Substitutions in a minibinder against a C40 family peptidase

The target was a C40 family peptidase from Bacteroidota, possibly a single domain of the protein.

Target sequence: MLNHRLLTFLESWYGTRYRYGGIDSTGIDCSAFVQSFLVTLYGVMLPRTSQEQFTQCRKIKKSALQEGDLVFFRTQRKKAVSHVGVYLRNNKFAHASTSSGVMISDLDESYYSARFAGAGRYRMENESSR

Starting binder sequence: MSDKEFFKKFVYRLFERLERKLAESSDGEDAEEEIKNAVKFIISLYMALEGMPPSEAAREIAKAFAEYLKAQ

Predicted structure:
Amino acid sequence: MLNHRLLTFLESWYGTRYRYGGIDSTGIDCSAFVQSFLVTLYGVMLPRTSQEQFTQCRKIKKSALQEGDLVFFRTQRKKAVSHVGVYLRNNKFAHASTSSGVMISDLDESYYSARFAGAGRYRMENESSR
Amino acid sequence: MSDKEFFKKFVYRLFERLERKLAESSDGEDAEEEIKNAVKFIISLYMALEGMPPSEAAREIAKAFAEYLKAQ
């Protein structure tokens, strides 16, 4: 079953370059991309940073990931979460990559697998069906 | 509209964007990067949504692109 609203969202953001602190189509960072995703698809407001997004989410197991859940990474030397994306299906997630902008990557790629910090959910199952 | 038809139209719009970028590019390195990114994005969508292996996803892209060109 295909989520048309999710694909429309991805189409509107495809090709957007990364910009630290960026919040719009001229340049966006990872946590702002996730903010835009959640507000557009579910009407849910998120904290601005990926660490805050991780702290406040409902934690879920990686094996329980569903389309629209968040995936978090530690991509810097600090312990704090520093990157976030939106899970699609089949181990793929969409995110604003620092090197490539908005793109799709795989959780099993060695870079992301080694840096995986956790998974979280903000949307309520009942709200996604309304 | 069926999910299959919706996804086909979605992919066609991405092909249109790619063609526009290629027509506007005078820098071979910029054009090559845009092609790589667009192809990777579409392959990743096929793999995510259809669960197919990379080689099969690449064949599906080639087929969809051939169909797109015929529709132009």
């Amino acid at each position: 079953m295909l989520n048309h609203r999710l694909l429309t969202f991805l189409e509107s953001w495809y090709g957007t370059r990364y910009r630290y602190g960026g919040i719009d189509s001229t340049g966006i960072d990872c946590s702002a991309f996730v903010q835009s995703f959640l507000v557009t698809l579910y009407g849910v407001m998120l904290p601005r940073t990926s660490q805050e997004q991780f702290t406040q989410c409902r934690k879920i197991k990686k094996s329980a990931l569903q389309e629209g859940d968040l995936v978090f990474f530690r991509t810097q030397r600090k312990k704090a979460v520093s990157h976030v994306g939106v899970y699609l299906r089949n181990n793929k997630f969409a995110h604003a990559s620092t090197s490539s902008g908005v793109m799709i990557s795989d959780l099993d790629e060695s870079y992301y697998s080694a840096r995986f910090a956790g998974a979280g959910r903000y949307r309520m199952e009942n709200e996604s069906s309304r | 509209m069926s999910d299959k038809e919706f996804f086909k139209k979605f992919v066609y719009r991405l092909f249109e964007r790619l063609e526009r970028k290629l027509a506007e590019s005078s820098d071979g390195e910029d054009a090559e990067e845009e092609i790589k990114n667009a192809v990777k994005f579409i392959i990743s969508l096929y793999m995510a949504l259809e669960g197919m292996p990379p080689s099969e996803a690449a064949r599906e892209i080639a087929k969809a692109f051939a169909e797109y060109l015929k529709a132009q």

All structures and outcomes here came from computational prediction, and none was measured in an experiment.

1. S44E, in the binder's second helix, was predicted to be deleterious. The serine had rested against target I104, and the glutamate kept that contact while adding a salt bridge to target K92. Burying part of a charged group beside an isoleucine may have cost more than the ion pair returned. The starting sequence remained the working design.

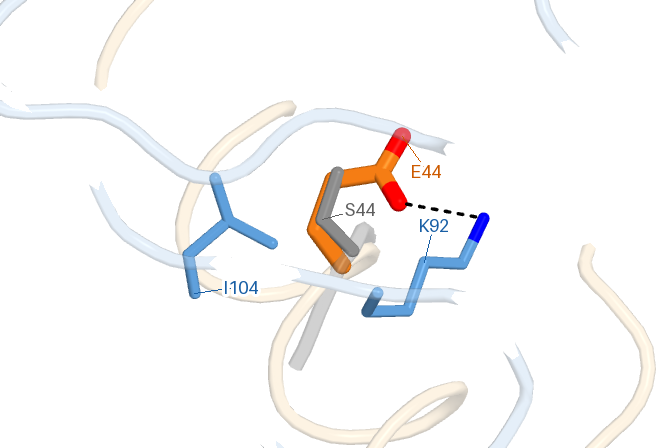
S44E beside target K92 and I104, with the old side chain in gray, the new one in orange and target residues in blue. The close-ups each come from a single predicted structure, whose polar contacts are dashed; the text counts only contacts that most of the models share.

2. F6L and F41Y together were computed to be unfavorable. In the first helix, F6 had lain against target H4 and L7, whereas leucine met target L2 instead. In the second, tyrosine kept the contacts of F41 with target Y14 and I104, reached M103 and L10, and hydrogen-bonded to the L10 backbone. This variant could not separate the two effects, and both substitutions were dropped.

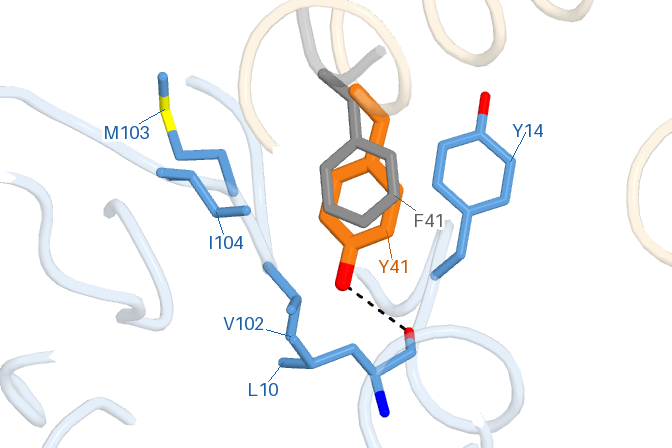
F41Y with target L10, Y14, V102, M103 and I104.

3. F6L alone was predicted to be harmful. The leucine only grazed target L2 and H4, and the hydrogen bond from binder D3 to target H4 disappeared. A flat ring probably covered the target's H4 and L7 better than a branched aliphatic chain could. F6L might therefore have accounted for the previous result.

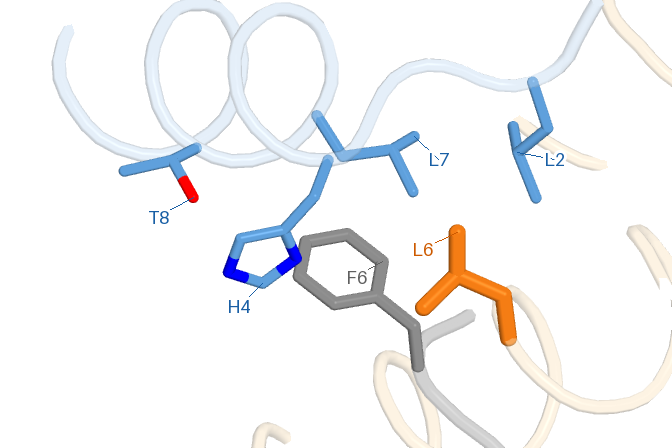
F6L with target L2, H4, L7 and T8.

4. The first-helix substitution R13K was computed to be unfavorable. Arginine had lain along target E11 and formed a salt bridge with it, while lysine hardly reached it. Binder R17 picked up a salt bridge to E11, but the working design kept R13. Positive charge alone was evidently insufficient, perhaps because arginine's length and broad tip also mattered.

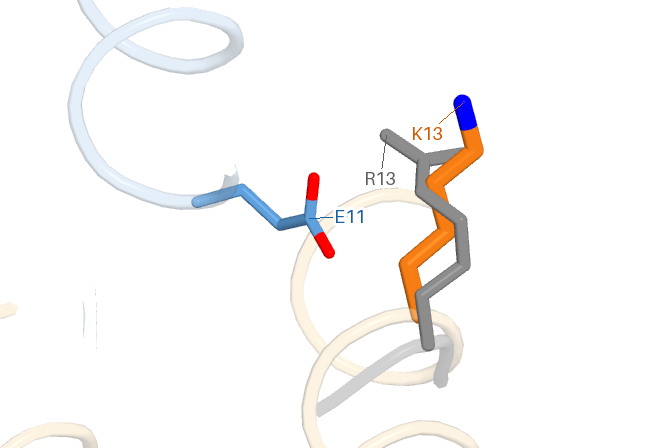
R13K next to target E11.

5. D3T, near the start of the first helix, was predicted to be deleterious and was discarded. The aspartate had touched target L2 and hydrogen-bonded to its backbone and to target H4. With threonine the complex could not be modelled reliably, so there were no new contacts to explain the loss.

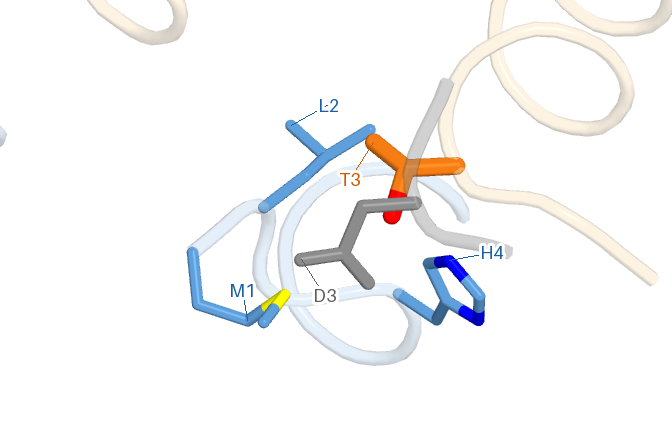
D3T with target M1, L2 and H4.

6. The pair L14F and S44I was computed to be unfavorable, and neither was kept. Binder L14, in the first helix, had sat against target Y14, and binder S44 against target I104. The variant had no dependable binding geometry. Both replacements were bulkier and might have crowded the interface, but their effects could not be told apart.

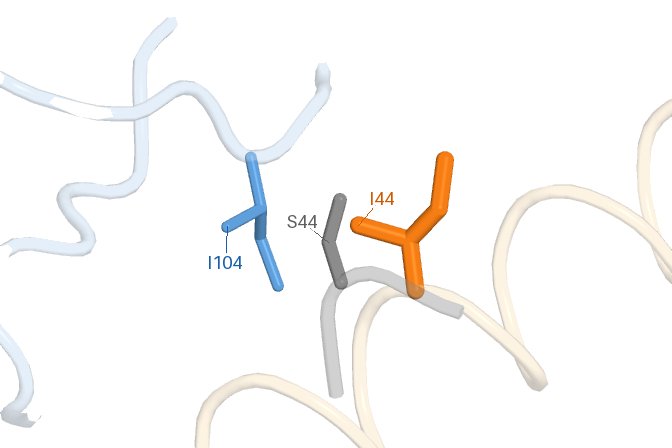
S44I beside target I104.

7. R17K with L49N was predicted to be strongly beneficial. In the first helix, R17 had hydrogen-bonded to the backbone of target E11 and Y14, while lysine simply lay against those residues. In the second helix, L49 had made nonpolar contacts with target L2 and L7. Asparagine instead nestled against target M1 and L2 and hydrogen-bonded to the L2 backbone, and its own backbone bonded to target R89.

Binder D3 meanwhile shifted from target L2 to M1. A small amide plausibly suited the exposed backbone at the target's N-terminus, although neither substitution could be credited separately. Both entered the working design.

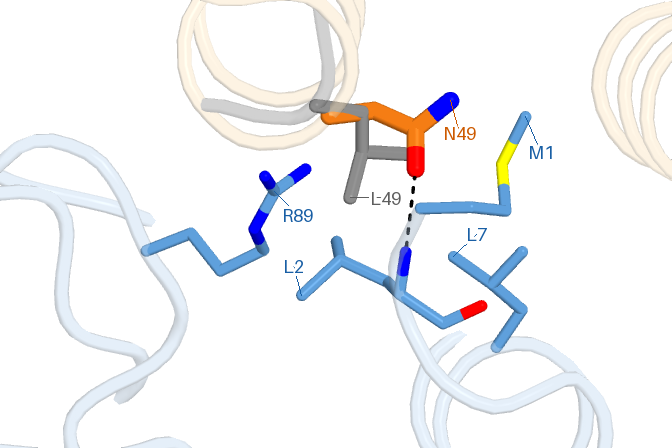
L49N with target M1, L2, L7 and R89.

8. F6L combined with L45Q was predicted to be strongly harmful and was set aside. Binder F6 had covered target H4 and L7, and L45, in the second helix, had rested on target I104. No reliable arrangement of the complex emerged. F6L had already been unfavorable alone, and a polar glutamine in a hydrophobic spot may have added to the damage.

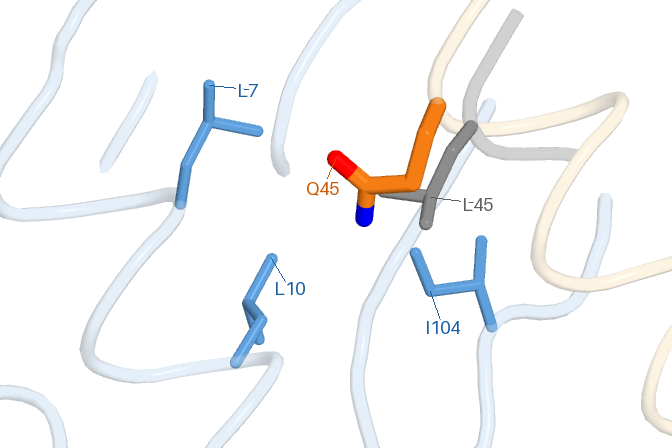
L45Q with target L7, L10 and I104.

9. L14F, this time by itself, was computed to be unfavorable. Leucine had touched both target E11 and Y14 in the working design, but phenylalanine retained only Y14. Binder F41 also lost its contact with target M103. The larger, rigid ring seemed to fit less well here, and leucine stayed.

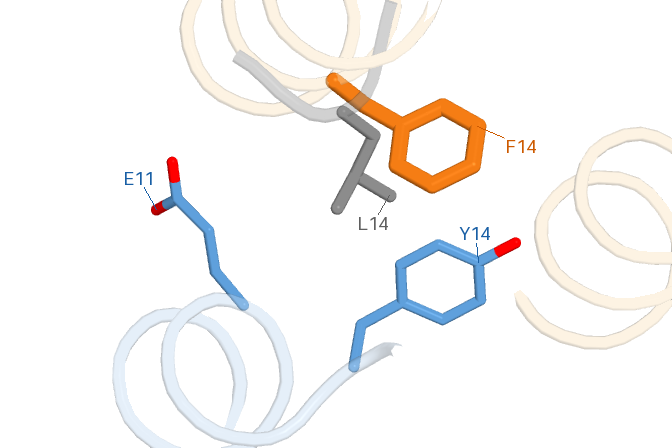
L14F between target E11 and Y14.

10. E50H, at the end of the second helix, was predicted to be neutral and was not adopted. Glutamate had only brushed target M1 and N90, and histidine was similarly remote from target R89 and N90. The side chain probably lay too far out for its charge to matter much.

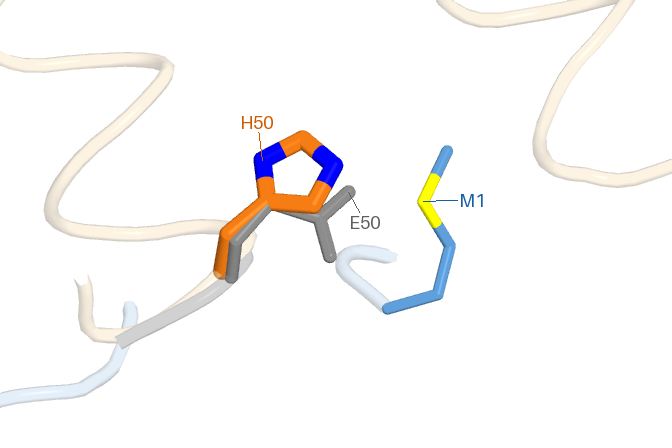
E50H near target M1.

11. The isomeric swap L14I was predicted to be deleterious. Isoleucine touched target E11 and Y14 just as leucine had, and binder K17 traded its close packing against E11 for a salt bridge and a backbone hydrogen bond. The contacts did not explain the decline. Branching close to the backbone may have suited this helical position poorly, so leucine again remained.

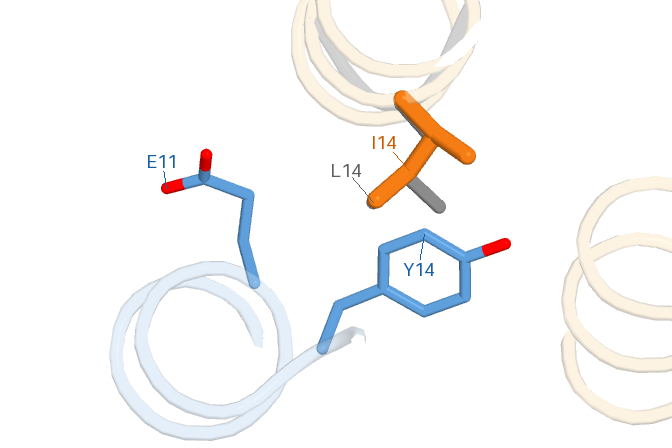
L14I with target E11 and Y14.

12. Together, F10R and L45V were computed to be highly unfavorable. Binder F10, in the first helix, had spanned target L7 and E11, and binder L45 had met target I104. The variant could not be placed on the target with confidence and was dropped. Arginine might have paired with E11, but it also brought charge beside L7, while valine shortened a hydrophobic contact. Either change could have been responsible.

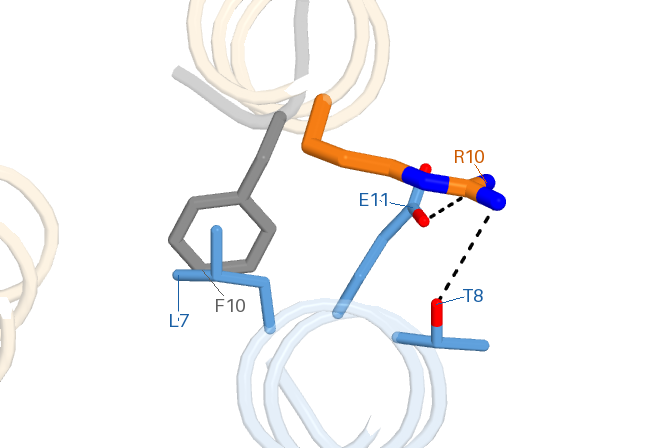
F10R with target L7, T8 and E11.

13. R13L was predicted to be harmful. Leucine still lay against target E11 but could not form a salt bridge, and a new bridge from binder K17 did not compensate. Taken with R13K, this suggested that neither charge nor nonpolar contact alone could stand in for arginine, which was retained.

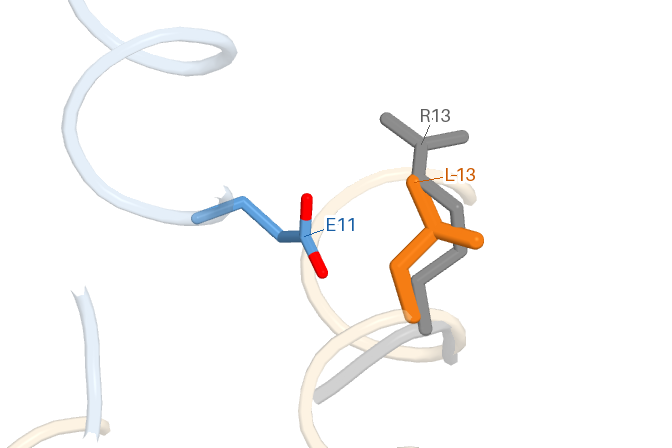
R13L next to target E11.

14. In the loop after the second helix, G51A was predicted to be harmless. Glycine and alanine both made only glancing contact with target N90. There appeared to be room for a methyl group but little for it to do, and the working design was unchanged.

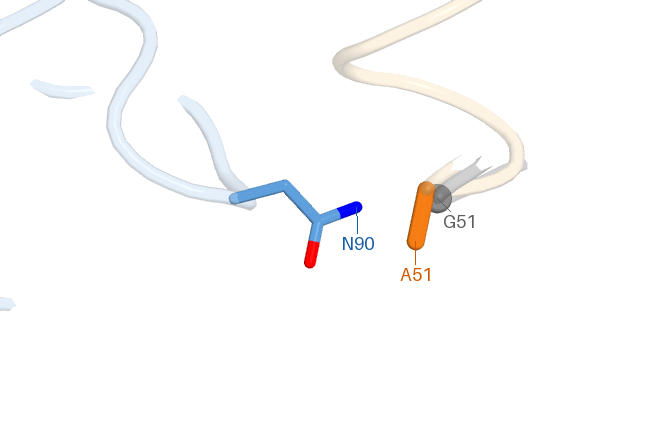
G51A near target N90.

15. M1L with K17Y was computed to be unfavorable and was not carried forward. The binder's N-terminal methionine had made no consistent contact, and leucine only skimmed target H4. Tyrosine at binder position 17 kept target Y14 but gave up E11, and binder F41 lost target M103. Removing a flexible cation near E11 seemed the likelier cause, though it was not tested alone.

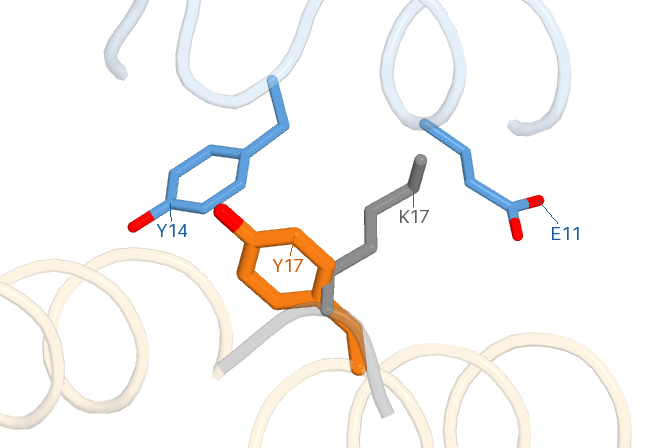
K17Y with target E11 and Y14.

16. F10I was predicted to be beneficial. Isoleucine maintained the phenylalanine's contacts with target L7 and E11. Binder R13 lost its salt bridge to E11, while binder K17 gained one, along with hydrogen bonds to the backbone of target E11 and S12.

The smaller hydrophobic side chain may have let the first helix settle more comfortably. Similar K17 bonds to E11 had appeared in unfavorable variants, so they were unlikely to be the whole explanation. F10I joined R17K and L49N in the working design.

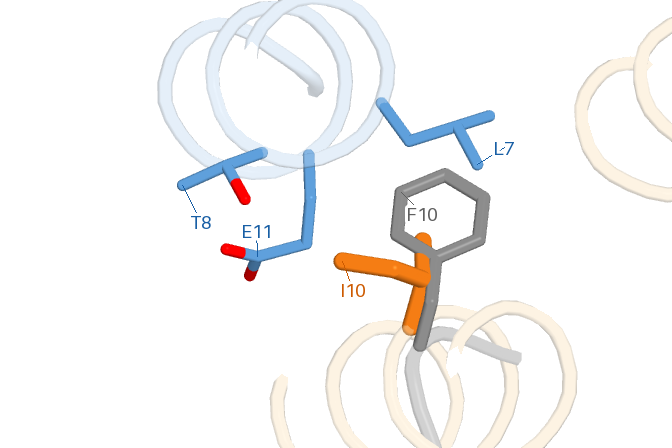
F10I with target L7, T8 and E11.

17. D3Y was computed to be neutral. Aspartate had touched target M1 and hydrogen-bonded to H4. Tyrosine spread across target M1, L2, H4 and L7 and bonded to the L2 backbone, while binder A48 lost target L88. The broader contact apparently only balanced what was given up, and D3 stayed.

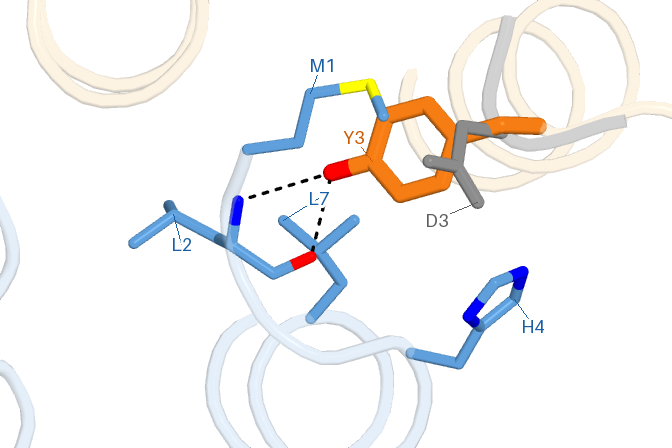
D3Y with target M1, L2, H4 and L7.

18. The combination of E24N and S44N was predicted to be neutral, and neither was adopted. Position 24, in the first helix, had no persistent target contact with either side chain. Asparagine at 44 kept the serine's contact with target I104, hydrogen-bonded to that residue's backbone and reached target K92. Binder K40 also gained a salt bridge to target E109. An uncharged polar residue appeared tolerable at 44, but the extra bonds brought no net gain.

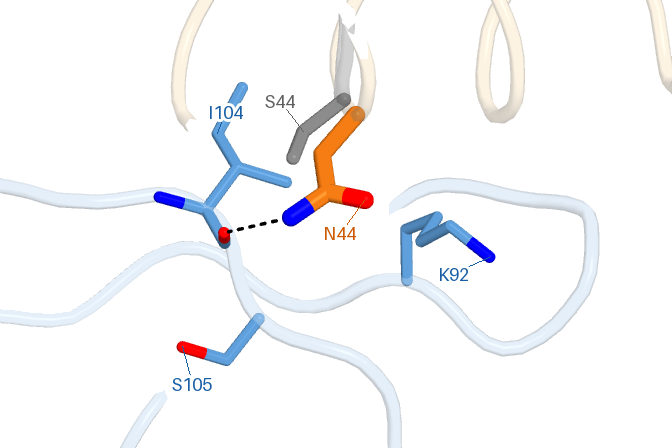
S44N with target K92, I104 and S105.

19. F6H paired with F41Y was predicted to be harmless. Histidine preserved the contacts of F6 with target H4 and L7 and added a hydrogen bond to the H4 backbone. Tyrosine kept those of F41 with target L10, Y14, M103 and I104, reached V102 and bonded to the L10 backbone. Binder L45 lost target L7, however. Keeping rings at both positions may have preserved the fit, and the working design stood.

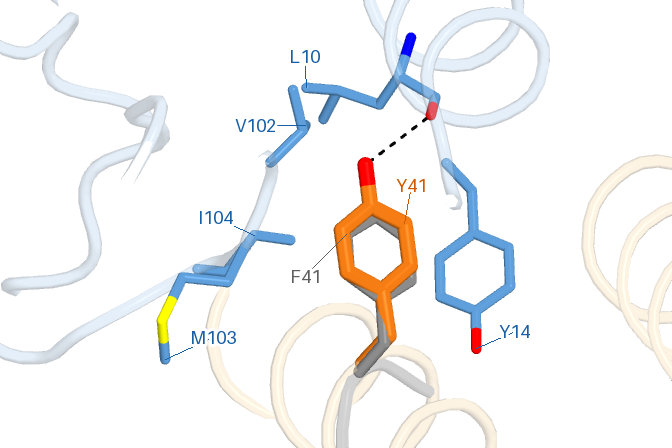
F41Y with target L10, Y14, V102, M103 and I104.

The best design overall was variant 16, carrying F10I, R17K and L49N. It was computed to be far more favorable than the starting binder, and its interface was predicted with confidence.

Final binder sequence: MSDKEFFKKIVYRLFEKLERKLAESSDGEDAEEEIKNAVKFIISLYMANEGMPPSEAAREIAKAFAEYLKAQ

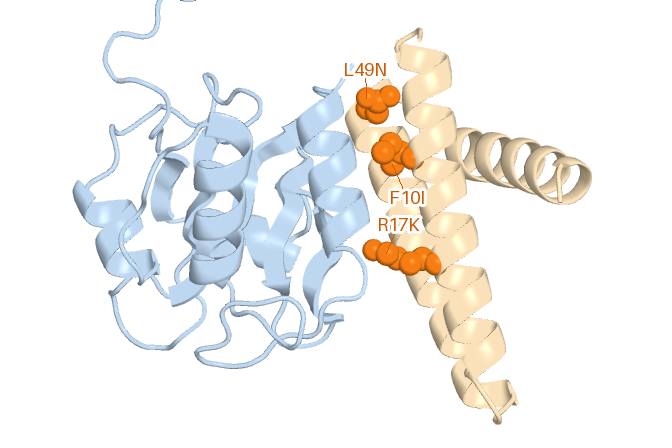
The final complex, with the target in pale blue, the binder in pale orange and the side chains that differ from the start as orange spheres.

For this target, the predictions favored a hydrophobic center with polar contacts at its edges. Binder F41 and L45 covered the surface formed by target L7, L10, Y14, M103 and I104. A ring suited binder position 6 beside target H4 and L7, isoleucine outperformed phenylalanine at 10, and leucine was preferred at 14. Around target E11, the favored residues were arginine at 13 and lysine at 17. Asparagine at 49, introduced together with that lysine, bonded to the target's N-terminal backbone. Binder position 3 accepted aspartate or tyrosine, position 44 suited an uncharged polar residue, and the changes at 24, 50 and 51 made little apparent difference.

The predictions argued against threonine at binder position 3, leucine at 6, lysine or leucine at 13, phenylalanine or isoleucine at 14, and glutamate at 44. Arginine at 10, tyrosine at 17, isoleucine at 44 and glutamine or valine at 45 were suspect, but appeared only in pairs. An added salt bridge or hydrogen bond did not by itself imply stronger predicted binding.